# Side-chain changes in a minibinder against a CENP-V/GFA protein

The target is a CENP-V/GFA domain-containing protein from Legionellales.

Target sequence: MYTLKGACHCGNIKLEFNTPKSPQALWLRKCSCSFCHKQGNINVADPEGFLIIKIENKENTFFYQMGHKTSDRLFCGTCGVYIGGLMTYEGKSVCVLNANTLDTDNNLSMPTEINVSAQTPEERILGRMSRWMPFEIV

Starting binder: GFDERLRRFAERVLSNPRGDIDALRELTEALRASGHGELAEFFERSVEAMAANAGDPYARRRIFYRMYRAYREAAQ

A model of the two together, with the target as the first chain:
């Protein structure tokens, strides 16, 4: 079991990514969609993993809602750092993490570019349910 | 607070996020026998909840990681 720690810049949001995969075995994805292009984020998840999101002051959070309210993008409301994407589908909540929030000593793999423009909305949702990971906000 | 034999056993059992119900029950009894009664009671309820959710890997994953966190907090 590996535990990868991270945070936003100001420390209001702290992250604990638990995974059976080594940091070098994680699939890091650079998505070409307009949101990810503008943000410059790198996506990481493990469907066998789990993300803990610790928020000191929940009043200092910002959620950017995308697609017909099916997906939220979480930001620190104090320092503006993008944390990750959250989605609830059929009572199950899953997330993808911005790998840039992880501490730099984790020795992560090289990102792979992906393009989702040919996927239908349903294909994108089902893909997320298969690749993203459960999480808890504490 | 944990002796080395108990720690090695717990870490071996808790290294598999899919969770082995029988191994988790054995760990629960080892925790109880070693004086970690509050953690053992939490594990007992959690293992029962995992068994009740055998057809729901998502629910089992959430329960497992709460057990893993509780162990790590106690073992510090």
């Amino acid at each position: 079991m590996y535990t990868l720690k991270g945070a936003c810049h100001c420390g209001n949001i702290k992250l604990e990514f638990n995974t059976p995969k080594s940091p070098q075995a994680l699939w890091l994805r650079k998505c070409s969609c307009s949101f990810c292009h503008k943000q410059g984020n790198i996506n990481v998840a493990d469907p066998e993993g789990f993300l803990i999101i610790k928020i000191e002051n929940k009043e200092n959070t910002f959620f950017y809602q995308m697609g017909h309210k099916t997906s939220d993008r979480l930001f620190c409301g104090t320092c503006g750092v993008y944390i990750g994407g959250l989605m609830t589908y059929e009572g199950k909540s899953v997330c993808v993490l911005n790998a840039n929030t992880l501490d730099t000593d984790n020795n992560l793999s090289m990102p792979t570019e992906i393009n989702v423009s040919a996927q239908t909305p349903e294909e994108r949702i089902l893909g997320r349910m298969s690749r993203w990971m459960p999480f808890e906000i504490v | 607070g944990f002796d080395e034999r108990l720690r090695r056993f717990a870490e071996r059992v808790l290294s598999n996020p899919r969770g082995d119900i029988d191994a988790l029950r054995e760990l629960t009894e080892a925790l109880r026998a070693s004086g970690h009664g509050e953690l053992a009671e939490f594990f007992e309820r959690s293992v029962e909840a995992m068994a009740a959710n055998a057809g729901d890997p998502y629910a089992r994953r959430r329960i497992f990681y709460r057990m893993y966190r509780a162990y790590r907090e106690a073992a510090q």

All structures and binding outcomes here come from computation, not from measurement.

## F64L and Y65V

This variant is predicted to bind far worse than the starting binder, which stays as the parent sequence. Binder Y65, on helix 4, lies against target M1, N18, G49 and F50 and hydrogen-bonds to the backbone of target E48, while binder F64 only grazes M1. Valine has neither tyrosine's reach nor its hydroxyl, which may be why no reliable binding mode emerges.

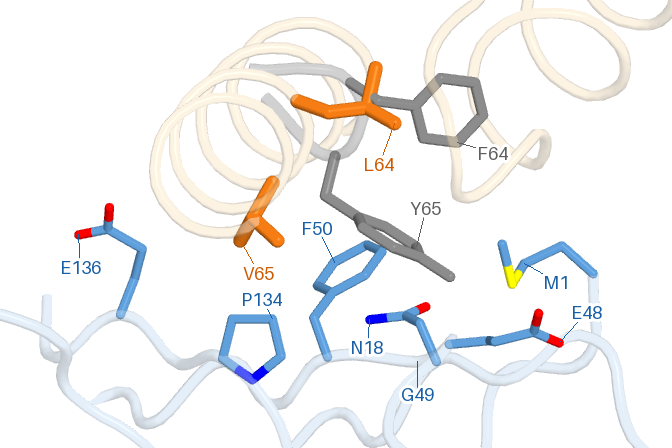
Y65V and F64L, with old side chains in gray, new ones in orange, and target residues including M1, E48 and F50 in blue. These views use one predicted model apiece and draw its polar contacts as dashes; only those that persist from model to model count as bonds in the text.

## R18M, D56E, Y65F and R72N

The predicted loss is large. In the parent sequence, binder R18, D56 and R72 form salt bridges with target E48, K92 and E16, respectively. The variant neutralizes both arginines, lengthens the acid and strips the hydroxyl from Y65. Its placement is uncertain, and any of these changes could contribute.

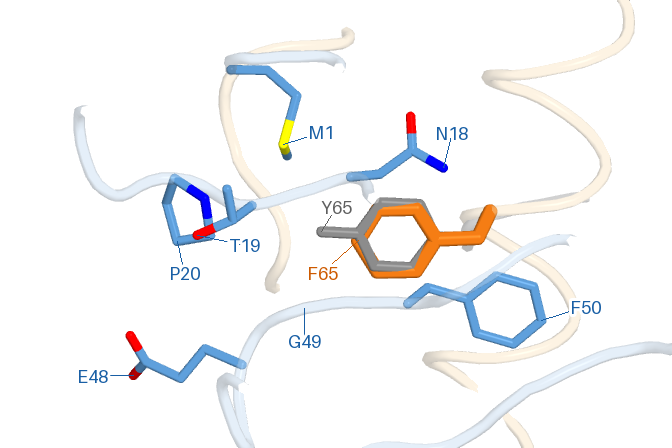
Y65F beside target M1, N18, E48 and F50.

## S15R, M50A, G55D and Y65V

These changes are expected to hurt badly, and they yield no dependable complex. Binder M50 and G55 have no lasting target contact, and S15 only brushes target M1. Losing the Y65 ring, as in the first variant, is the likeliest cause.

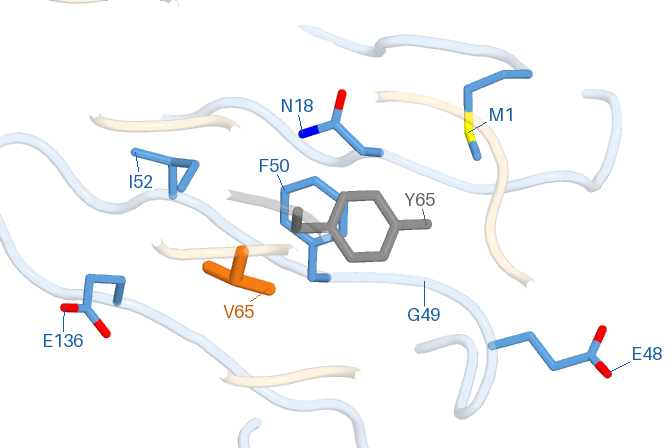
Y65V near target N18, E48, G49 and F50.

## L14F and Y68F

The modelled interface deteriorates sharply. In the parent sequence, Y68 rests on target M1 and L14, on helix 1, just reaches it. A bulkier residue at 14 might crowd this corner, but the variant has no trustworthy pose to check that against.

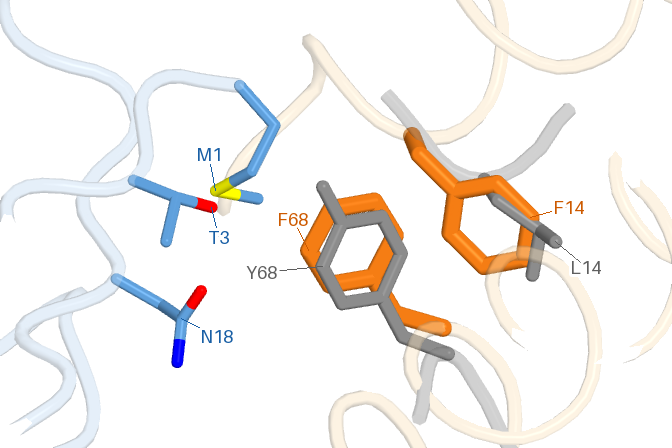
Y68F and L14F with target M1, T3 and N18.

## D56V and R69M

The predicted effect is strongly negative, leaving the binder's position unresolved. Valine cannot keep the salt bridge from binder loop residue D56 to target K92. Methionine seems a reasonable partner for target I52, which binder R69 touches, so the lost charge pair is the more natural suspect, though neither change is tested alone.

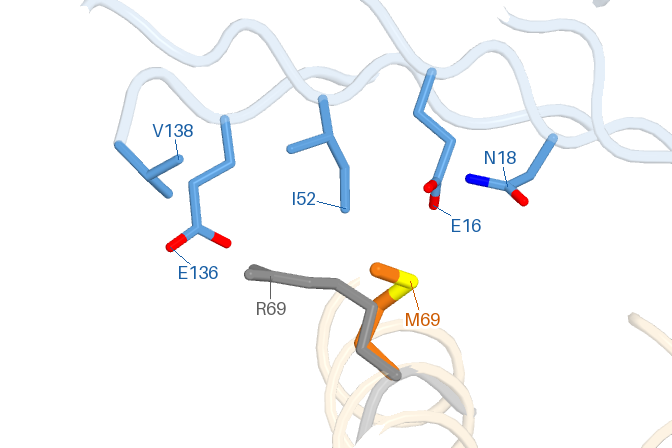
R69M near target N18, I52 and E136.

## D3E, R7A, Y68F and R69F

The predicted gain is large, and this variant becomes the parent sequence. Where binder R69 meets only target I52, F69 covers N18, F50 and I52, a largely hydrophobic strand surface that plausibly suits an aromatic ring. Binder F68 stays on target M1, and positions 3 and 7 remain off the interface.

Elsewhere, binder S15 gains a hydrogen bond to the backbone of target M1, and P17 reaches target E48. Binder R72 no longer sits near the like charge of target K5, while Y65 gives up target N18. R69F is the most visible explanation, but the credit cannot be divided. Since Y68F is tolerated here, L14F looks more suspect in the earlier pair.

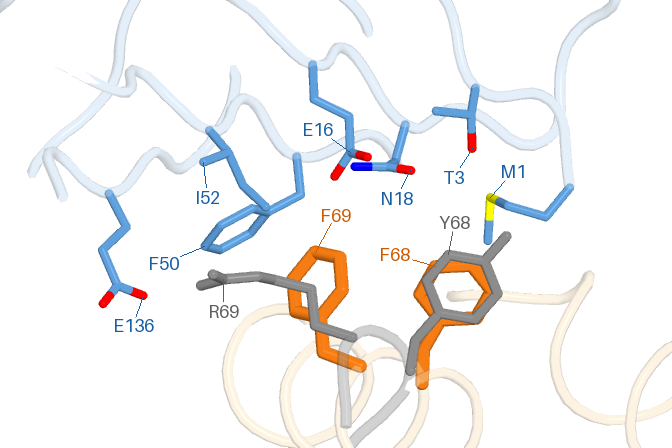
R69F and Y68F with target M1, N18, F50 and I52.

## R61W, R62E, Y65W and F69S

Predicted binding is much worse, with no well-defined complex. Binder R61, R62 and Y65 hydrogen-bond to the target backbone at P47, F135 and E48, respectively. Bulky tryptophans and a charge reversal probably disrupt that arrangement, and serine is too small to replace the F69 ring.

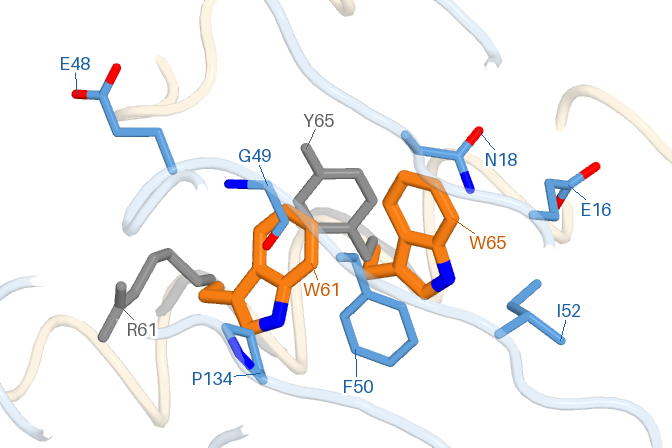
Y65W and R61W, overlaid on the parent's pose near target E48, F50 and P134.

## E11H and V47T

This pair is expected to help, and both changes enter the parent sequence. Neither binder position, 11 on helix 1 or 47 on helix 3, touches the target consistently before or after. The contacts do not explain the gain.

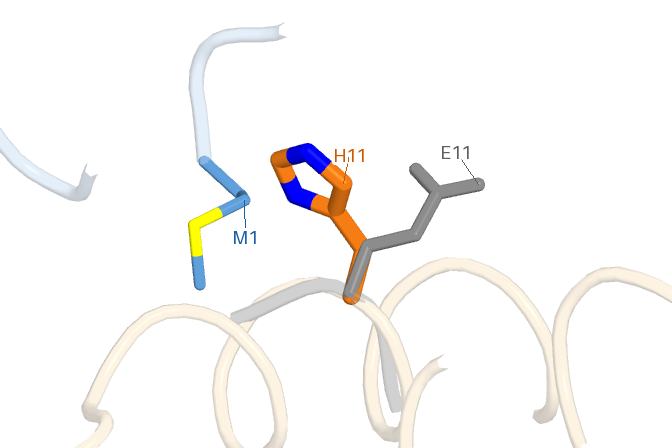
E11H, shown with target M1.

## D56E, R61S, Y65S and F68V

A large predicted loss follows, and the binder cannot be placed reliably. Shortening R61, Y65 and F68 presumably removes much of the surface that helix 4 presents to target M1, the P47 to F50 stretch and P134. D56E keeps its charge, and its own effect is unknown.

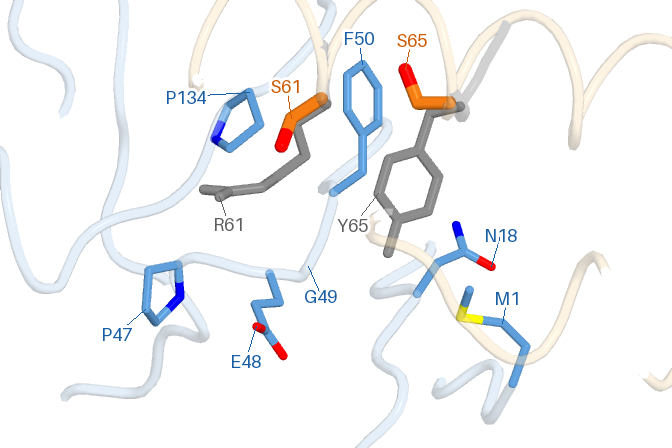
Y65S and R61S, superimposed on the parent's pose beside target P47, E48 and F50.

## P17S, Y58F, F68P and R72Q

The variant is predicted to bind far worse and finds no convincing pose. Y58F removes the hydroxyl that bonds to the backbone of target S93, and R72Q removes the charge paired with target E16. Proline at 68 may also distort helix 4, while P17S alters a loop touching target M1, P20 and E48.

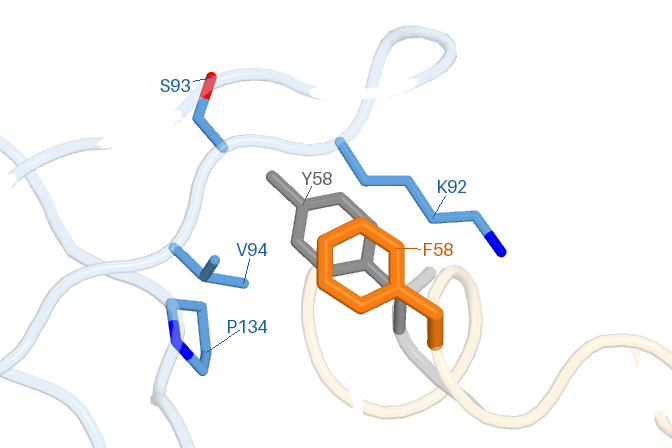
Y58F, laid onto the parent's pose near target K92 and S93.

## G19V and R61K

The modelled interface improves, so both changes are carried forward. Binder K61 keeps arginine's hydrogen bond to the backbone of target P47 and its contact with E48, although it no longer packs against P47 or P134. A positive donor seems well suited to this spot beside an acidic residue.

Binder V19 makes no stable target contact, but its neighbours rearrange. N16 takes over target P20 from P17, which also leaves target M1, and S15 loses its hydrogen bond. The gain could come from the lysine, from replacing a flexible loop glycine, or from both.

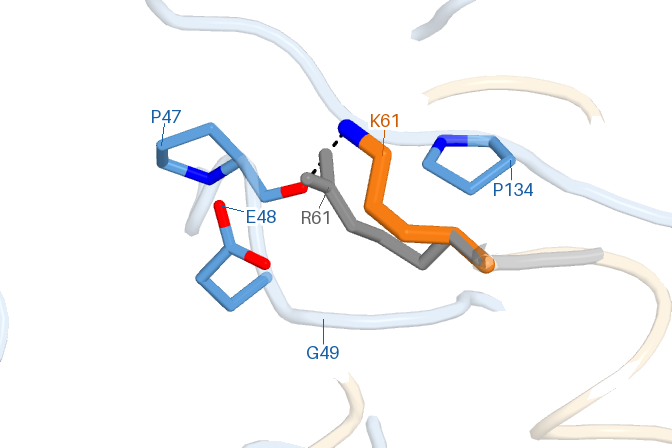
R61K with target P47, E48 and P134.

## N16V and P17K

The predicted effect is severely negative, and no clear docking position remains. Binder N16 and P17 lean on target P20 and E48, respectively. Lysine near a glutamate looks attractive, but removing proline may loosen the loop, and branched valine may fit it poorly.

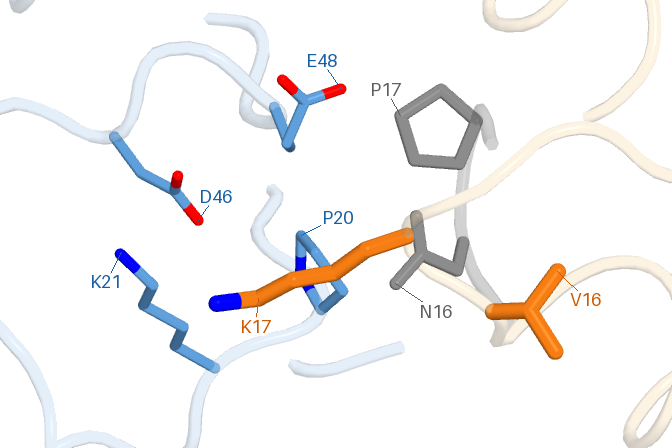
P17K and N16V, overlaid on the parent's pose near target P20, D46 and E48.

## S15D, N16D, V19A and Y58I

This variant is predicted to bind worse. Binder I58 still touches target K92 but loses tyrosine's packing and backbone hydrogen bond at S93. Binder D16 stays on target P20 yet brings a negative charge near target E48, and the salt bridge from binder R18 to E48 disappears. These costs apparently outweigh the new contacts, including a hydrogen bond from D15 to the backbone of target M1. Binder position 19 stays off the interface.

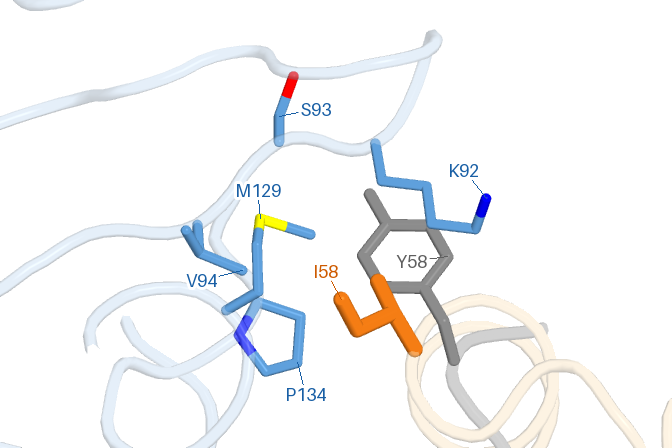
Y58I beside target K92, S93 and V94.

## R62E and F68I

The pair is expected to hurt greatly, and the bound arrangement becomes uncertain. Binder R62 lies on target F50 and donates a hydrogen bond to the F135 backbone. Glutamate cannot donate that bond and may be repelled by target E136. Isoleucine may also cover target M1 less well than F68.

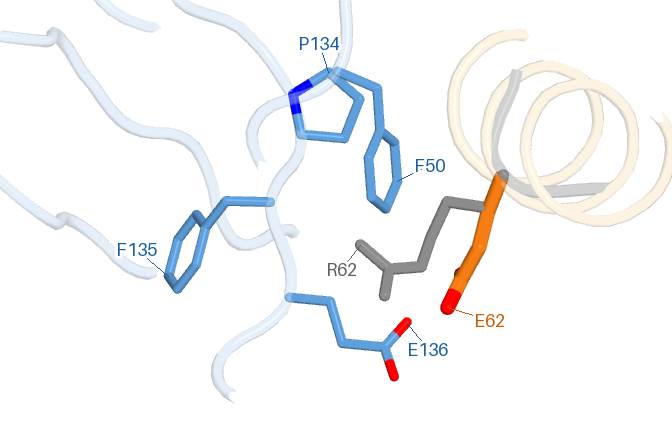
R62E, placed on the parent's pose near target F50, F135 and E136.

## N16W and Y58Q

Predicted binding falls steeply, without a settled pose. Glutamine can form hydrogen bonds but lacks the ring that binder Y58 sets against target K92 and S93. Tryptophan could also be too large for the place N16 occupies beside target P20.

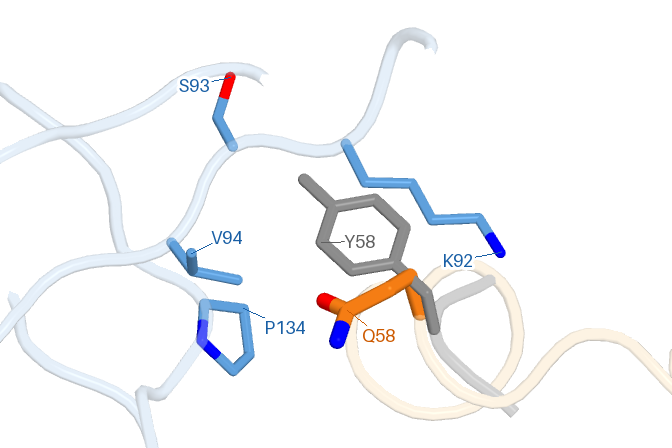
Y58Q, superimposed on the parent's pose by target K92 and S93.

## R62Y and Y65N

The result is a heavy predicted loss, with no credible complex. Binder R62 and Y65 both touch target F50 and bond to the target backbone. A tyrosine at 62 evidently does not compensate for changing both, perhaps because those bonds require a particular reach and direction.

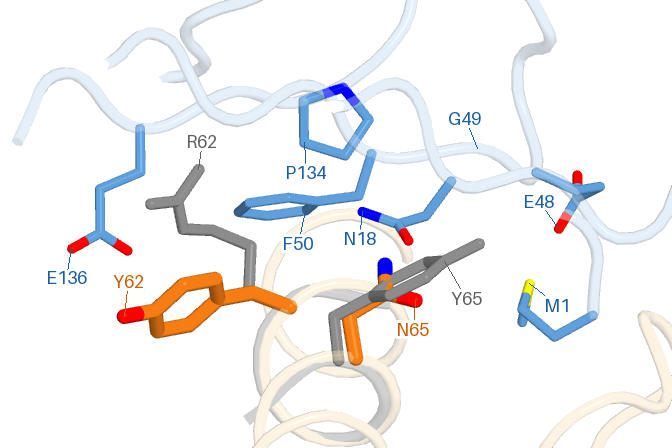
R62Y and Y65N, laid onto the parent's pose near target E48, F50 and E136.

## S15M, P17N, Y58Q and R62W

The modelled interface deteriorates badly, and its geometry is unreliable. The variant replaces the binder side chains that bond to target S93 and F135, along with the proline against target E48. Those changes probably matter more than S15M, since S15 only skims the target.

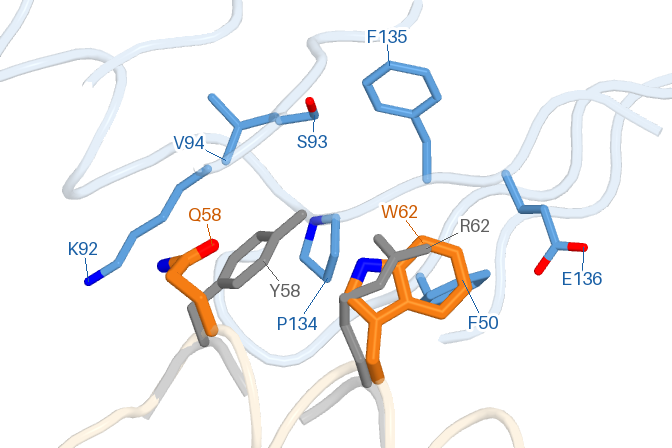
R62W and Y58Q, overlaid on the parent's pose with target F50, S93 and F135.

## Y65F and F69W

This variant is predicted to bind much worse. Binder F65 keeps target M1, G49 and F50 and picks up N18, but loses both the packing and the backbone hydrogen bond at E48. Binder W69 holds target F50 and I52 but drops N18, and K61 stops touching target E48. With so much packing retained, the Y65 hydroxyl looks important, although tryptophan's bulk may share the blame.

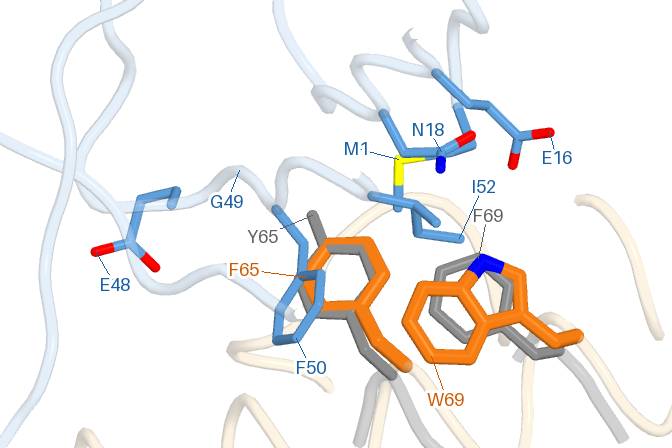
Y65F and F69W with target N18, E48, F50 and I52.

## L14V and F68A

The predicted effect is strongly negative. Both shortened side chains lose target M1, and the binder shifts. Binder N16 leaves target P20, and P17 and R18 stop packing against target E48. New contacts, including a salt bridge from R62 to target E136, do not make up for this, suggesting that bulk around M1 helps position the binder.

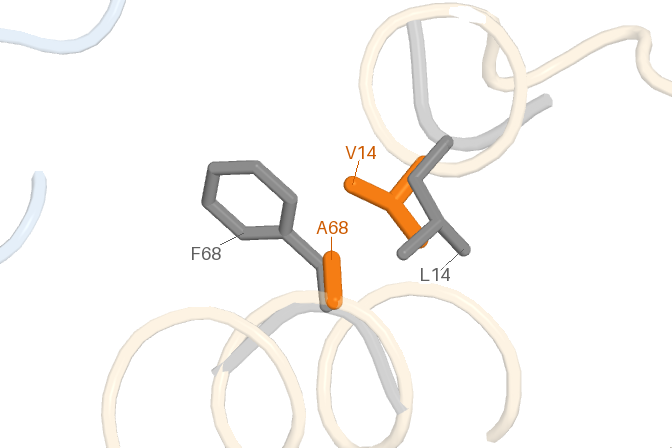
F68A and L14V, with the old binder laid onto the new pose.

## What this target wants from a binder

The best design is the G19V and R61K variant, which also inherits D3E, R7A, E11H, V47T, Y68F and R69F. It is predicted to bind far better than the starting binder, with a confidently modelled interface.

Final binder: GFEERLARFAHRVLSNPRVDIDALRELTEALRASGHGELAEFFERSTEAMAANAGDPYARKRIFYRMFFAYREAAQ

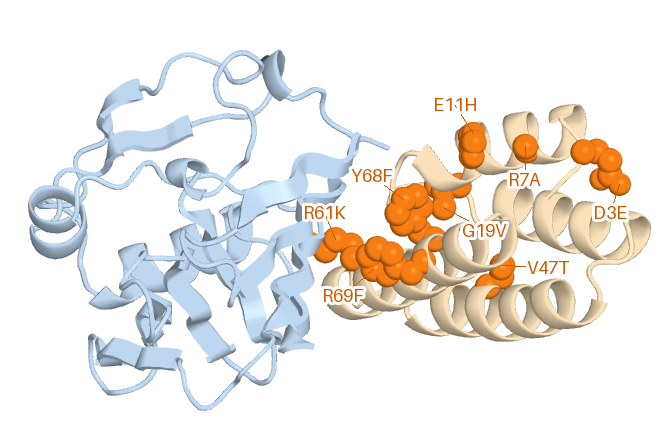
The final complex, with the target in pale blue, the binder in pale orange and side chains that differ from the start as orange spheres.

The predictions favor an aromatic face on binder helix 4. Tyrosine suits positions 58 and 65, where the hydroxyl reaches the target backbone at S93 and E48. Phenylalanine suits 68, which joins F64 against target M1, and 69, over target N18, F50 and I52. Positions 61 and 62 favor positive hydrogen-bond donors, here lysine and arginine, for the backbone of target P47 and F135.

Around that face, the favored design pairs binder R18, D56 and R72 with target E48, K92 and E16, and keeps N16 and P17 in the contacting loop. The predictions argue against replacing either tyrosine, shrinking the aromatic residues, or putting acids at binder positions 16 and 62. Every variant combines changes, so each preference for a single position remains an inference.